The target was an ACB domain-containing protein.

Target sequence: MVSAEFTAKADAVQNLTTKPSDDELLKLYGLYKQATVGDVNTDRPSAFDFKGKYKWDAWKALEGKSQEDAEAEYIEFASSLIEKYN

Starting minibinder: MKKLKKYLKKAEKLLKIIEKNGNKMSKKDAKEFDELNSEIKDFFDEELEDVLEKIFKSKNPKKELKEFFDILKELAKVMKELIMYEIFNHLNN

This is the structural model for those sequences.
């Protein structure tokens, strides 16, 4: 179960007035899934499942990272983006 | 090929709606994007072979194949933009 700080950071990022770069958004997504679910637990979607493809690849890249470490990294990275874009 | 053009038009319309609404993807837009993504996946799973066969049996296979890949390339670009908006606005989807 993720902390209140994690949830607050996720909300703050969604309220940024400047959209982060593609790579920053994919990193946020991957860390979010690794922290909340753990290792990827679904099969790689087809190349024509565009929505699933980018999300899955971002999550898979963090396979093996503990949920605790992913949460800490999410909070740190999200905080840096909030500072950068606010 | 008609369906692929339809999907591109739907994706472009959705992107325009998001840009017009201050670069914010609404919950309604996210649902529409999800449905479009599913339709595209189903098209390639179920109809790709038939479309390719029709292209190769056409009067001008080289021209039609080029058109197919041009549309697919453009669709991939627009779909990528839509997913980035979805991640930005709807992180847990």
């Amino acid at each position: 179960m993720v902390s209140a700080e994690f949830t607050a950071k996720a909300d703050a990022v969604q309220n940024l007035t400047t959209k982060p770069s593609d790579d920053e958004l994919l990193k946020l997504y991957g860390l979010y899934k690794q922290a909340t679910v753990g290792d990827v637990n679904t099969d790689r979607p087809s190349a024509f499942d565009f929505k699933g493809k980018y999300k899955w690849d971002a999550w898979k890249a963090l396979e093996g990272k503990s949920q605790e470490d992913a949460e800490a990294e999410y909070i740190e990275f999200a905080s840096s983006l909030i500072e950068k874009y606010n | 090929m008609k369906k692929l053009k339809k999907y591109l038009k739907k994706a472009e319309k959705l992107l325009k709606i998001i840009e017009k609404n201050g670069n914010k993807m609404s919950k309604k837009d996210a649902k529409e994007f999800d449905e479009l993504n599913s339709e595209i996946k189903d098209f390639f799973d179920e109809e790709l072979e038939d479309v390719l066969e029709k292209i190769f049996k056409s009067k001008n296979p080289k021209k039609e194949l080029k058109e197919f890949f041009d549309i697919l390339k453009e669709l991939a670009k627009v779909m990528k933009e839509l997913i980035m908006y979805e991640i930005f606005n709807h992180l847990n989807n």

Every structure and binding outcome here came from prediction, and none was measured.

## Mutant 1

We begin with three swaps in the binder: I40Y and K41V in helix 2, and F88H in helix 3. Predicted binding was weaker than for the starting design, our incumbent. Y40 added the target's F48 to its contact with F50, V41 stayed against target D49, and H88 hydrogen-bonded to the target backbone at V13 and L16. However, the binder's N37 lost its hydrogen bonds to the target backbone, which may have outweighed those gains.

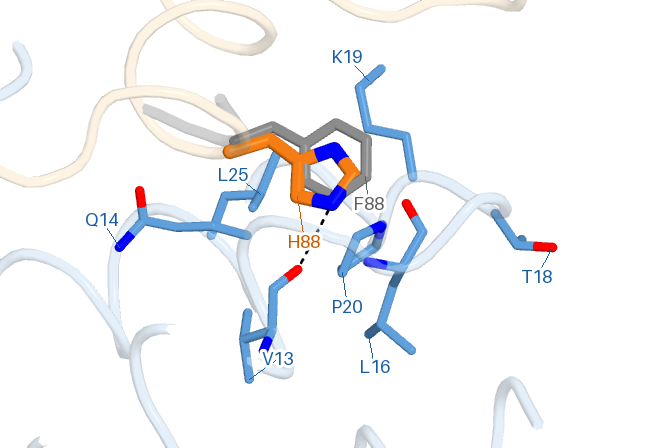
F88H among target V13, L16, K19 and L25, with the old side chain gray, the new one orange and target residues blue. The close-ups each come from a single predicted structure, whose polar contacts are dashed; some don't hold up in repeat predictions, and the text doesn't count them.

## Mutant 2

Next came I83Y and Y85L in helix 3, with L91D in the loop beyond it. This mutant was far inferior by the score. I83 had rested on the target's K51, Y54 and K55, Y85 on its K19, and L91 on its Y29, Y32 and Y74. No reliable pose emerged afterward, so crowding at 83 or a poorly tolerated charge at 91 can only be guesses.

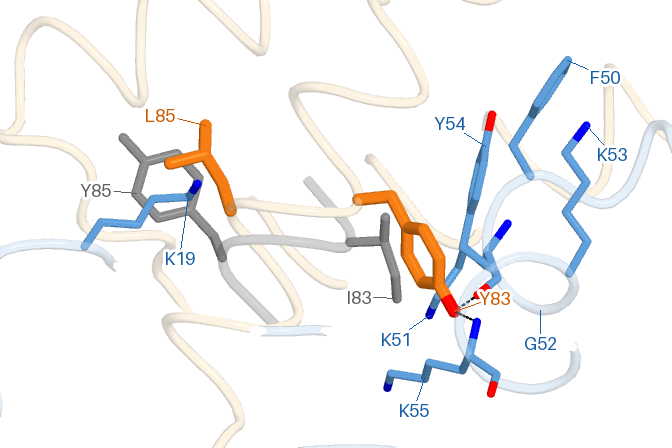
I83Y and Y85L with target K19, K51, Y54 and K55.

## Mutant 3

D34W, I40L and L91W together weakened predicted binding. In helix 2, W34 lay against target K51 but could not replace the aspartate's salt bridge to it, while L40 still met target F50. W91 kept the three target tyrosines, reached L28 and hydrogen-bonded to Y74, although binder I87 lost target Y29. The missing charge pair was one plausible cost.

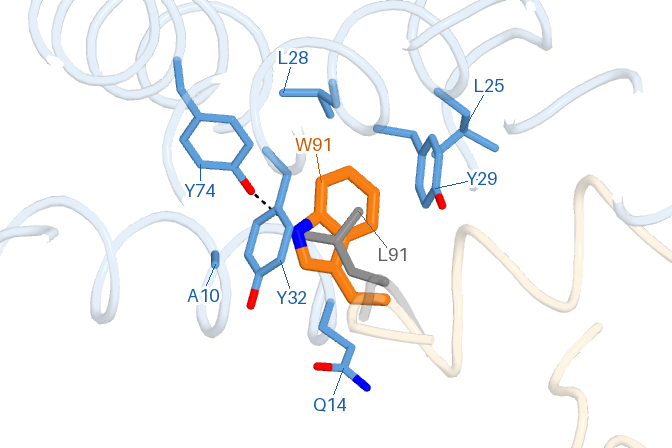
L91W with target L28, Y29, Y32 and Y74.

## Mutant 4

With F44M, Y85Q and F88Q, the binder was inferior by the score. M44, in helix 2, still touched target F48, but Q85 only grazed target K19. Where F88 had covered the target's L16, K19, P20 and L25, glutamine kept just K19 and L25. Polar amides probably made poor substitutes for broad rings on this surface.

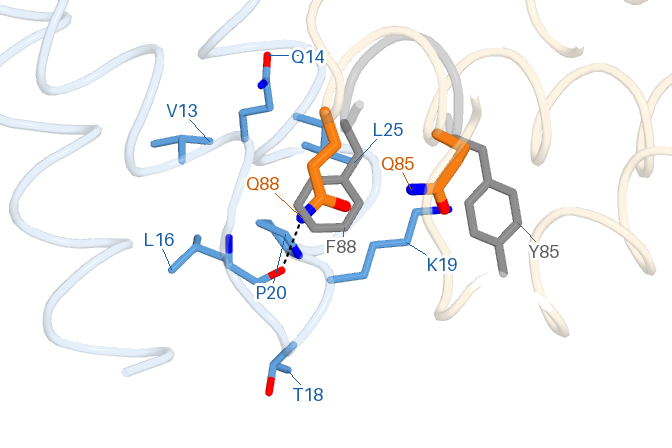
F88Q and Y85Q near target L16, K19, P20 and L25.

## Mutant 5

A single swap in helix 3, M84K, made predicted binding far weaker. Methionine had lain against the target's D22, L26 and Y54. Lysine formed a salt bridge with D22, but gave up the other two and brought its positive charge near target K19. Notice that a new salt bridge was not enough: repulsion and lost nonpolar contact apparently cost more.

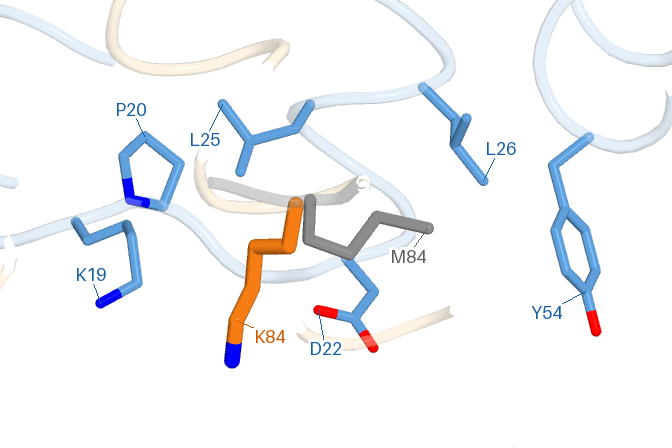
M84K with target K19, D22, L26 and Y54.

## Mutant 6

Back in helix 2, N37E proved inferior by the score. Asparagine had hydrogen-bonded to the target's D49 and to the backbone of its F50 and K51. Glutamate traded these for a salt bridge with K51, and the binder's A76 and M79 came away from F50. An amide can both donate and accept hydrogen bonds, which likely suited this spot better.

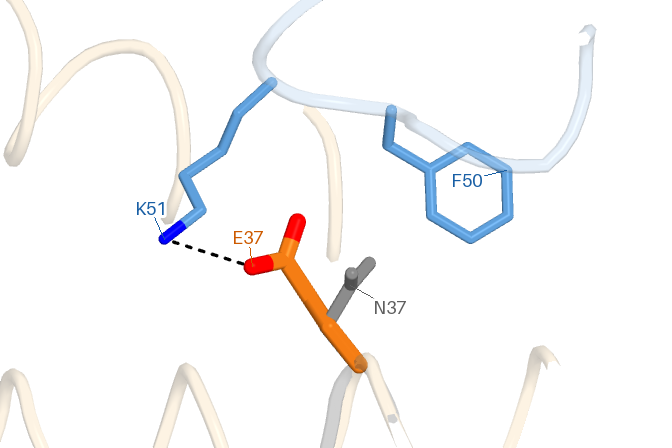
N37E beside target F50 and K51, with the old binder laid onto the new pose.

## Mutant 7

E86N, I87R and L91F came as a set, and predicted binding was far weaker. In helix 3, E86 had formed salt bridges with target K51 and K55, and I87 had nestled against target L25, Y29 and K55, next to the tyrosines under binder L91. The mutant could not be placed with confidence. Removing an acid and adding arginine near lysines may have hurt, but no new contacts could confirm it.

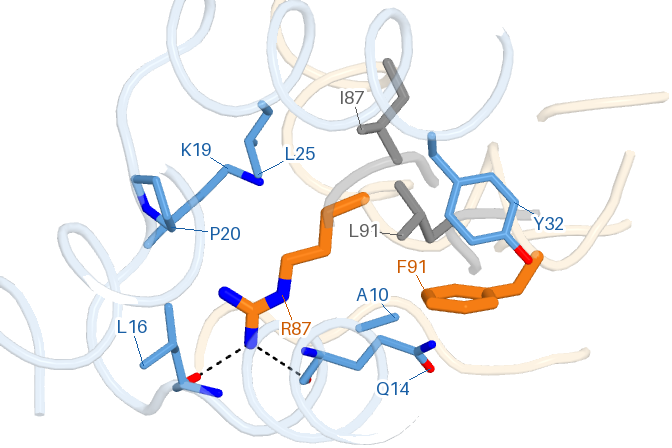
I87R and L91F with target A10, Q14, L25 and Y32.

## Mutant 8

The helix 3 swaps K80M, M84Y and F88G left the design far inferior by the score. M80 kept the lysine's contact with target Y54, while Y84 lost that residue and retained target D22 and L26. G88 scarcely reached the target's Q14 and L25. Glycine removed a large ring and tends to loosen helices, so it was a natural suspect, though not tested alone.

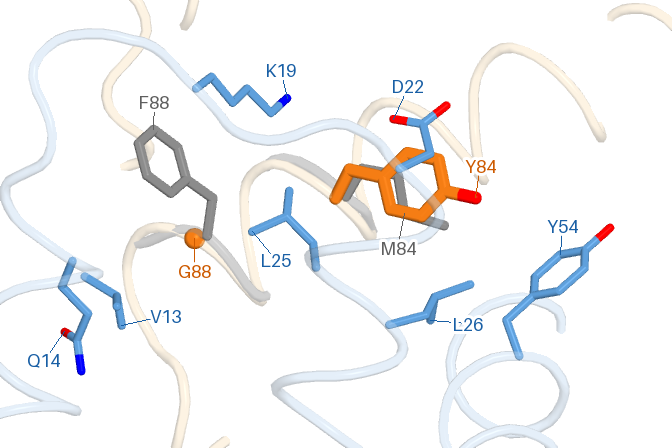
M84Y and F88G with target Q14, D22, L25, L26 and Y54.

## Mutant 9

What about K80R on its own? Predicted binding was essentially unchanged. Arginine preserved the contact with target Y54 and added a salt bridge to target D22. Such pairs compete with water, which may explain the lack of benefit. The starting design remained the incumbent.

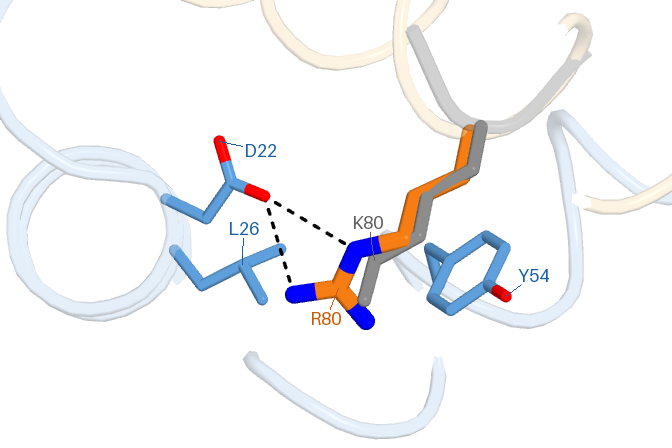
K80R with target D22, L26 and Y54.

## Mutant 10

L72V, in helix 3, came out about level by the score. Leucine had touched target F48, whereas the shorter valine found no lasting partner. That contact seemed dispensable, but the swap was not kept.

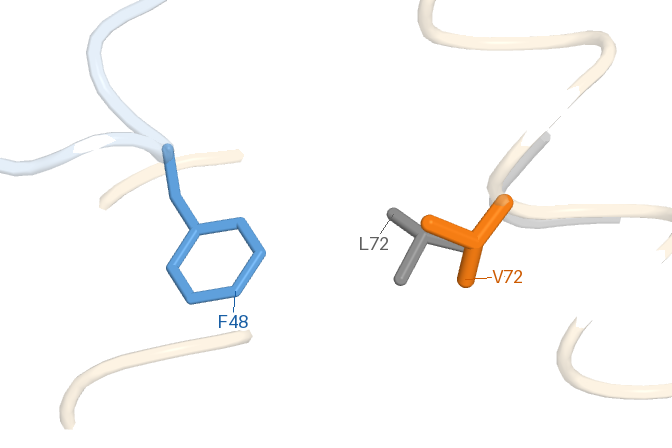
L72V beside target F48.

## Mutant 11

K80R returned alongside I83L and F88W, and predicted binding was stronger. R80 again paired with target D22, and L83 kept the isoleucine's partners. W88 held everything phenylalanine had touched, added the target's V13 and T18, and hydrogen-bonded to the V13 backbone. Tryptophan's larger ring and NH donor offer an attractive explanation, though the gain belonged to the trio. All three swaps entered the new incumbent.

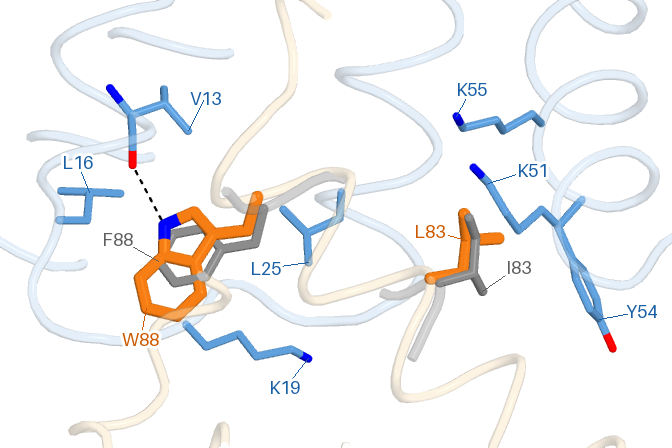
F88W and I83L with target V13, L16, K19, L25, K51 and Y54.

## Mutant 12

Against that incumbent, W88T was inferior by the score. Threonine merely brushed the target's Q14, K19 and L25, and the hydrogen bond to its V13 backbone disappeared. Because this swap stood alone, it gave us more direct evidence that position 88 benefited from a large ring.

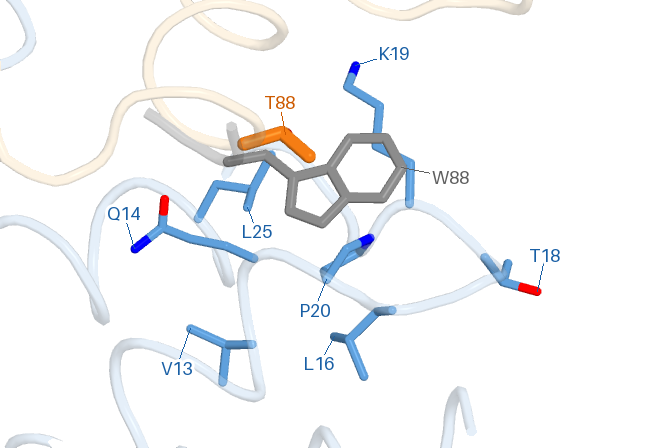
W88T with target V13, Q14, K19 and L25.

## Mutant 13

In the binder's terminal loop, N92F strengthened predicted binding and was carried forward. Asparagine had hydrogen-bonded to target Q14; phenylalanine instead settled against target Y29 and Y32, where ring against ring was probably favorable. Its neighbors adjusted too: binder H90 gained target Q14 and Y32, while binder L91 let go of target Y32 and Y74.

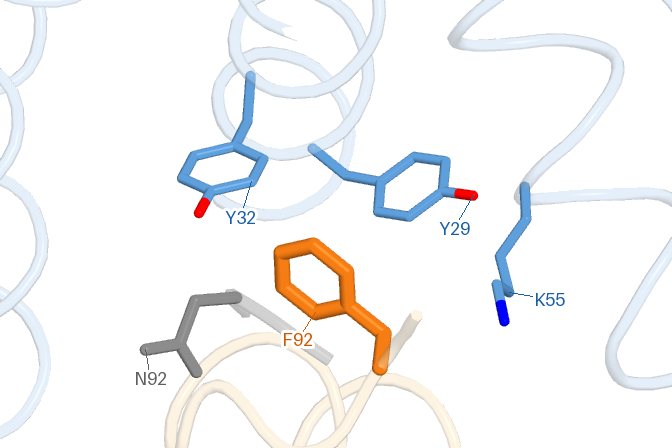
N92F with target Y29, Y32 and K55, the old binder overlaid on the new pose.

## Mutant 14

H90F, at the end of helix 3, gave weaker predicted binding. Histidine had touched target Q14 and Y32 and hydrogen-bonded to the latter. Phenylalanine, with no ring nitrogen to make that bond, only skimmed Q14, and binder F92 lost target Y29. The histidine may have helped position the neighboring loop.

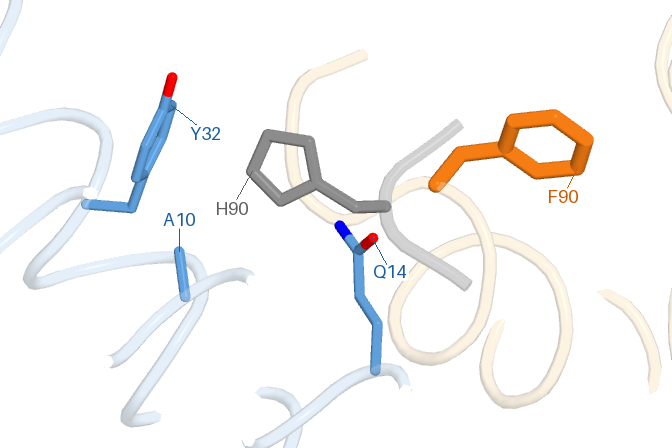
H90F near target A10, Q14 and Y32.

## Mutant 15

A76G, M84A and L91G produced a mutant that was superior by the score and became the incumbent. In helix 3, A76 had touched target F50, whereas G76 made a backbone hydrogen bond to target Y54. A84 kept target D22 and L25 but released L26, which binder R80 picked up as its salt bridge moved from target D22 to D23. L91 had no stable contact left to lose, and G91 just grazed target Q14. Smaller side chains perhaps let the helix seat more closely, but no single swap could take the credit.

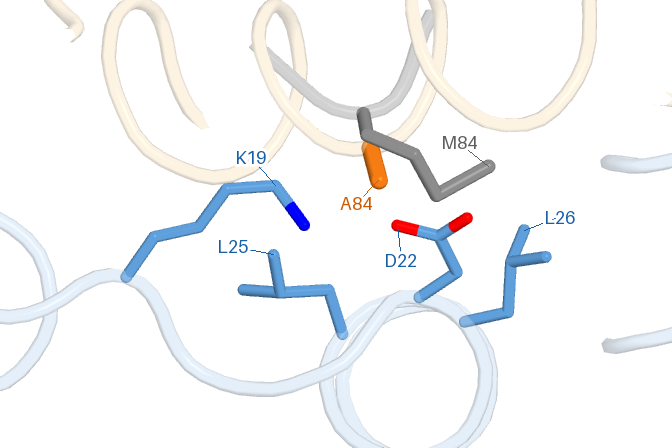
M84A with target K19, D22, L25 and L26.

## Mutant 16

With L83I, I87L and W88F, predicted binding was weaker, and the incumbent stayed. I83 lacked the leucine's contact with target L26, while L87 retained target L25, L26 and Y29. F88 gained the target's L16 but lost its V13 and T18, including the backbone hydrogen bond. That fitted a preference for tryptophan, although the other swaps may have contributed.

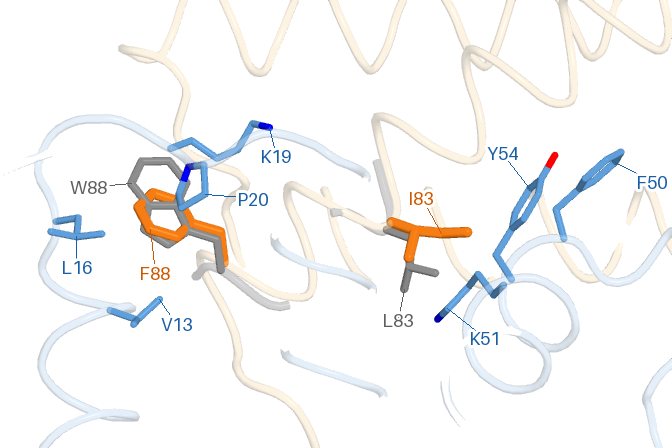
W88F and L83I with target V13, L16, K19, K51 and Y54.

## What the predictions favored

The best design was mutant 15, far superior to the start by the score, with a confidently predicted interface. It carried A76G, K80R, I83L, M84A, F88W, L91G and N92F.

Final sequence: MKKLKKYLKKAEKLLKIIEKNGNKMSKKDAKEFDELNSEIKDFFDEELEDVLEKIFKSKNPKKELKEFFDILKELGKVMRELLAYEIWNHGFN

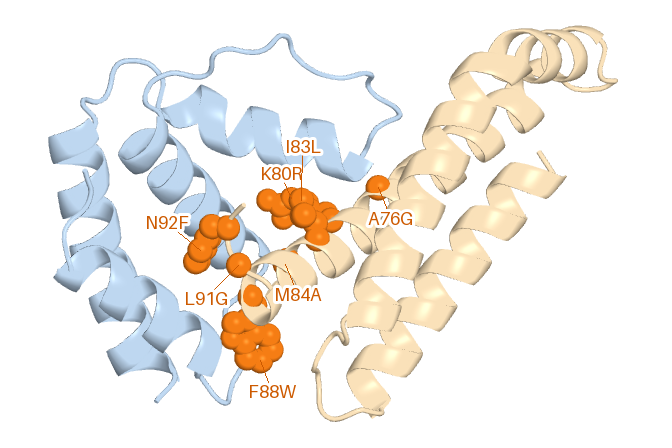
The final complex, with the target pale blue, the binder pale orange and side chains that differ from the start as orange spheres.

So what did this target want? The predictions favored two aromatic anchors on the binder: tryptophan at 88, spread over the target's V13, K19, P20 and L25 with a backbone hydrogen bond, and phenylalanine at 92, against its Y29, Y32 and Y74. Aliphatic side chains at 83 and 87 covered target L25, L26 and Y54. Small residues at 76, 84 and 91 were favored as a group, while arginine at 80 made little difference alone.

Along binder helix 2, the favored design kept an amide at 37 for the target backbone and nonpolar residues at 40 and 44 for target F50 and F48. Acids at binder positions 34 and 86 paired with target K51.

The clearest things to avoid in the binder, each tested singly, were lysine at 84, glutamate at 37, threonine at 88 and phenylalanine in place of H90. Extra salt bridges alone never strengthened predicted binding, and they accompanied losses wherever they displaced good packing or hydrogen bonds.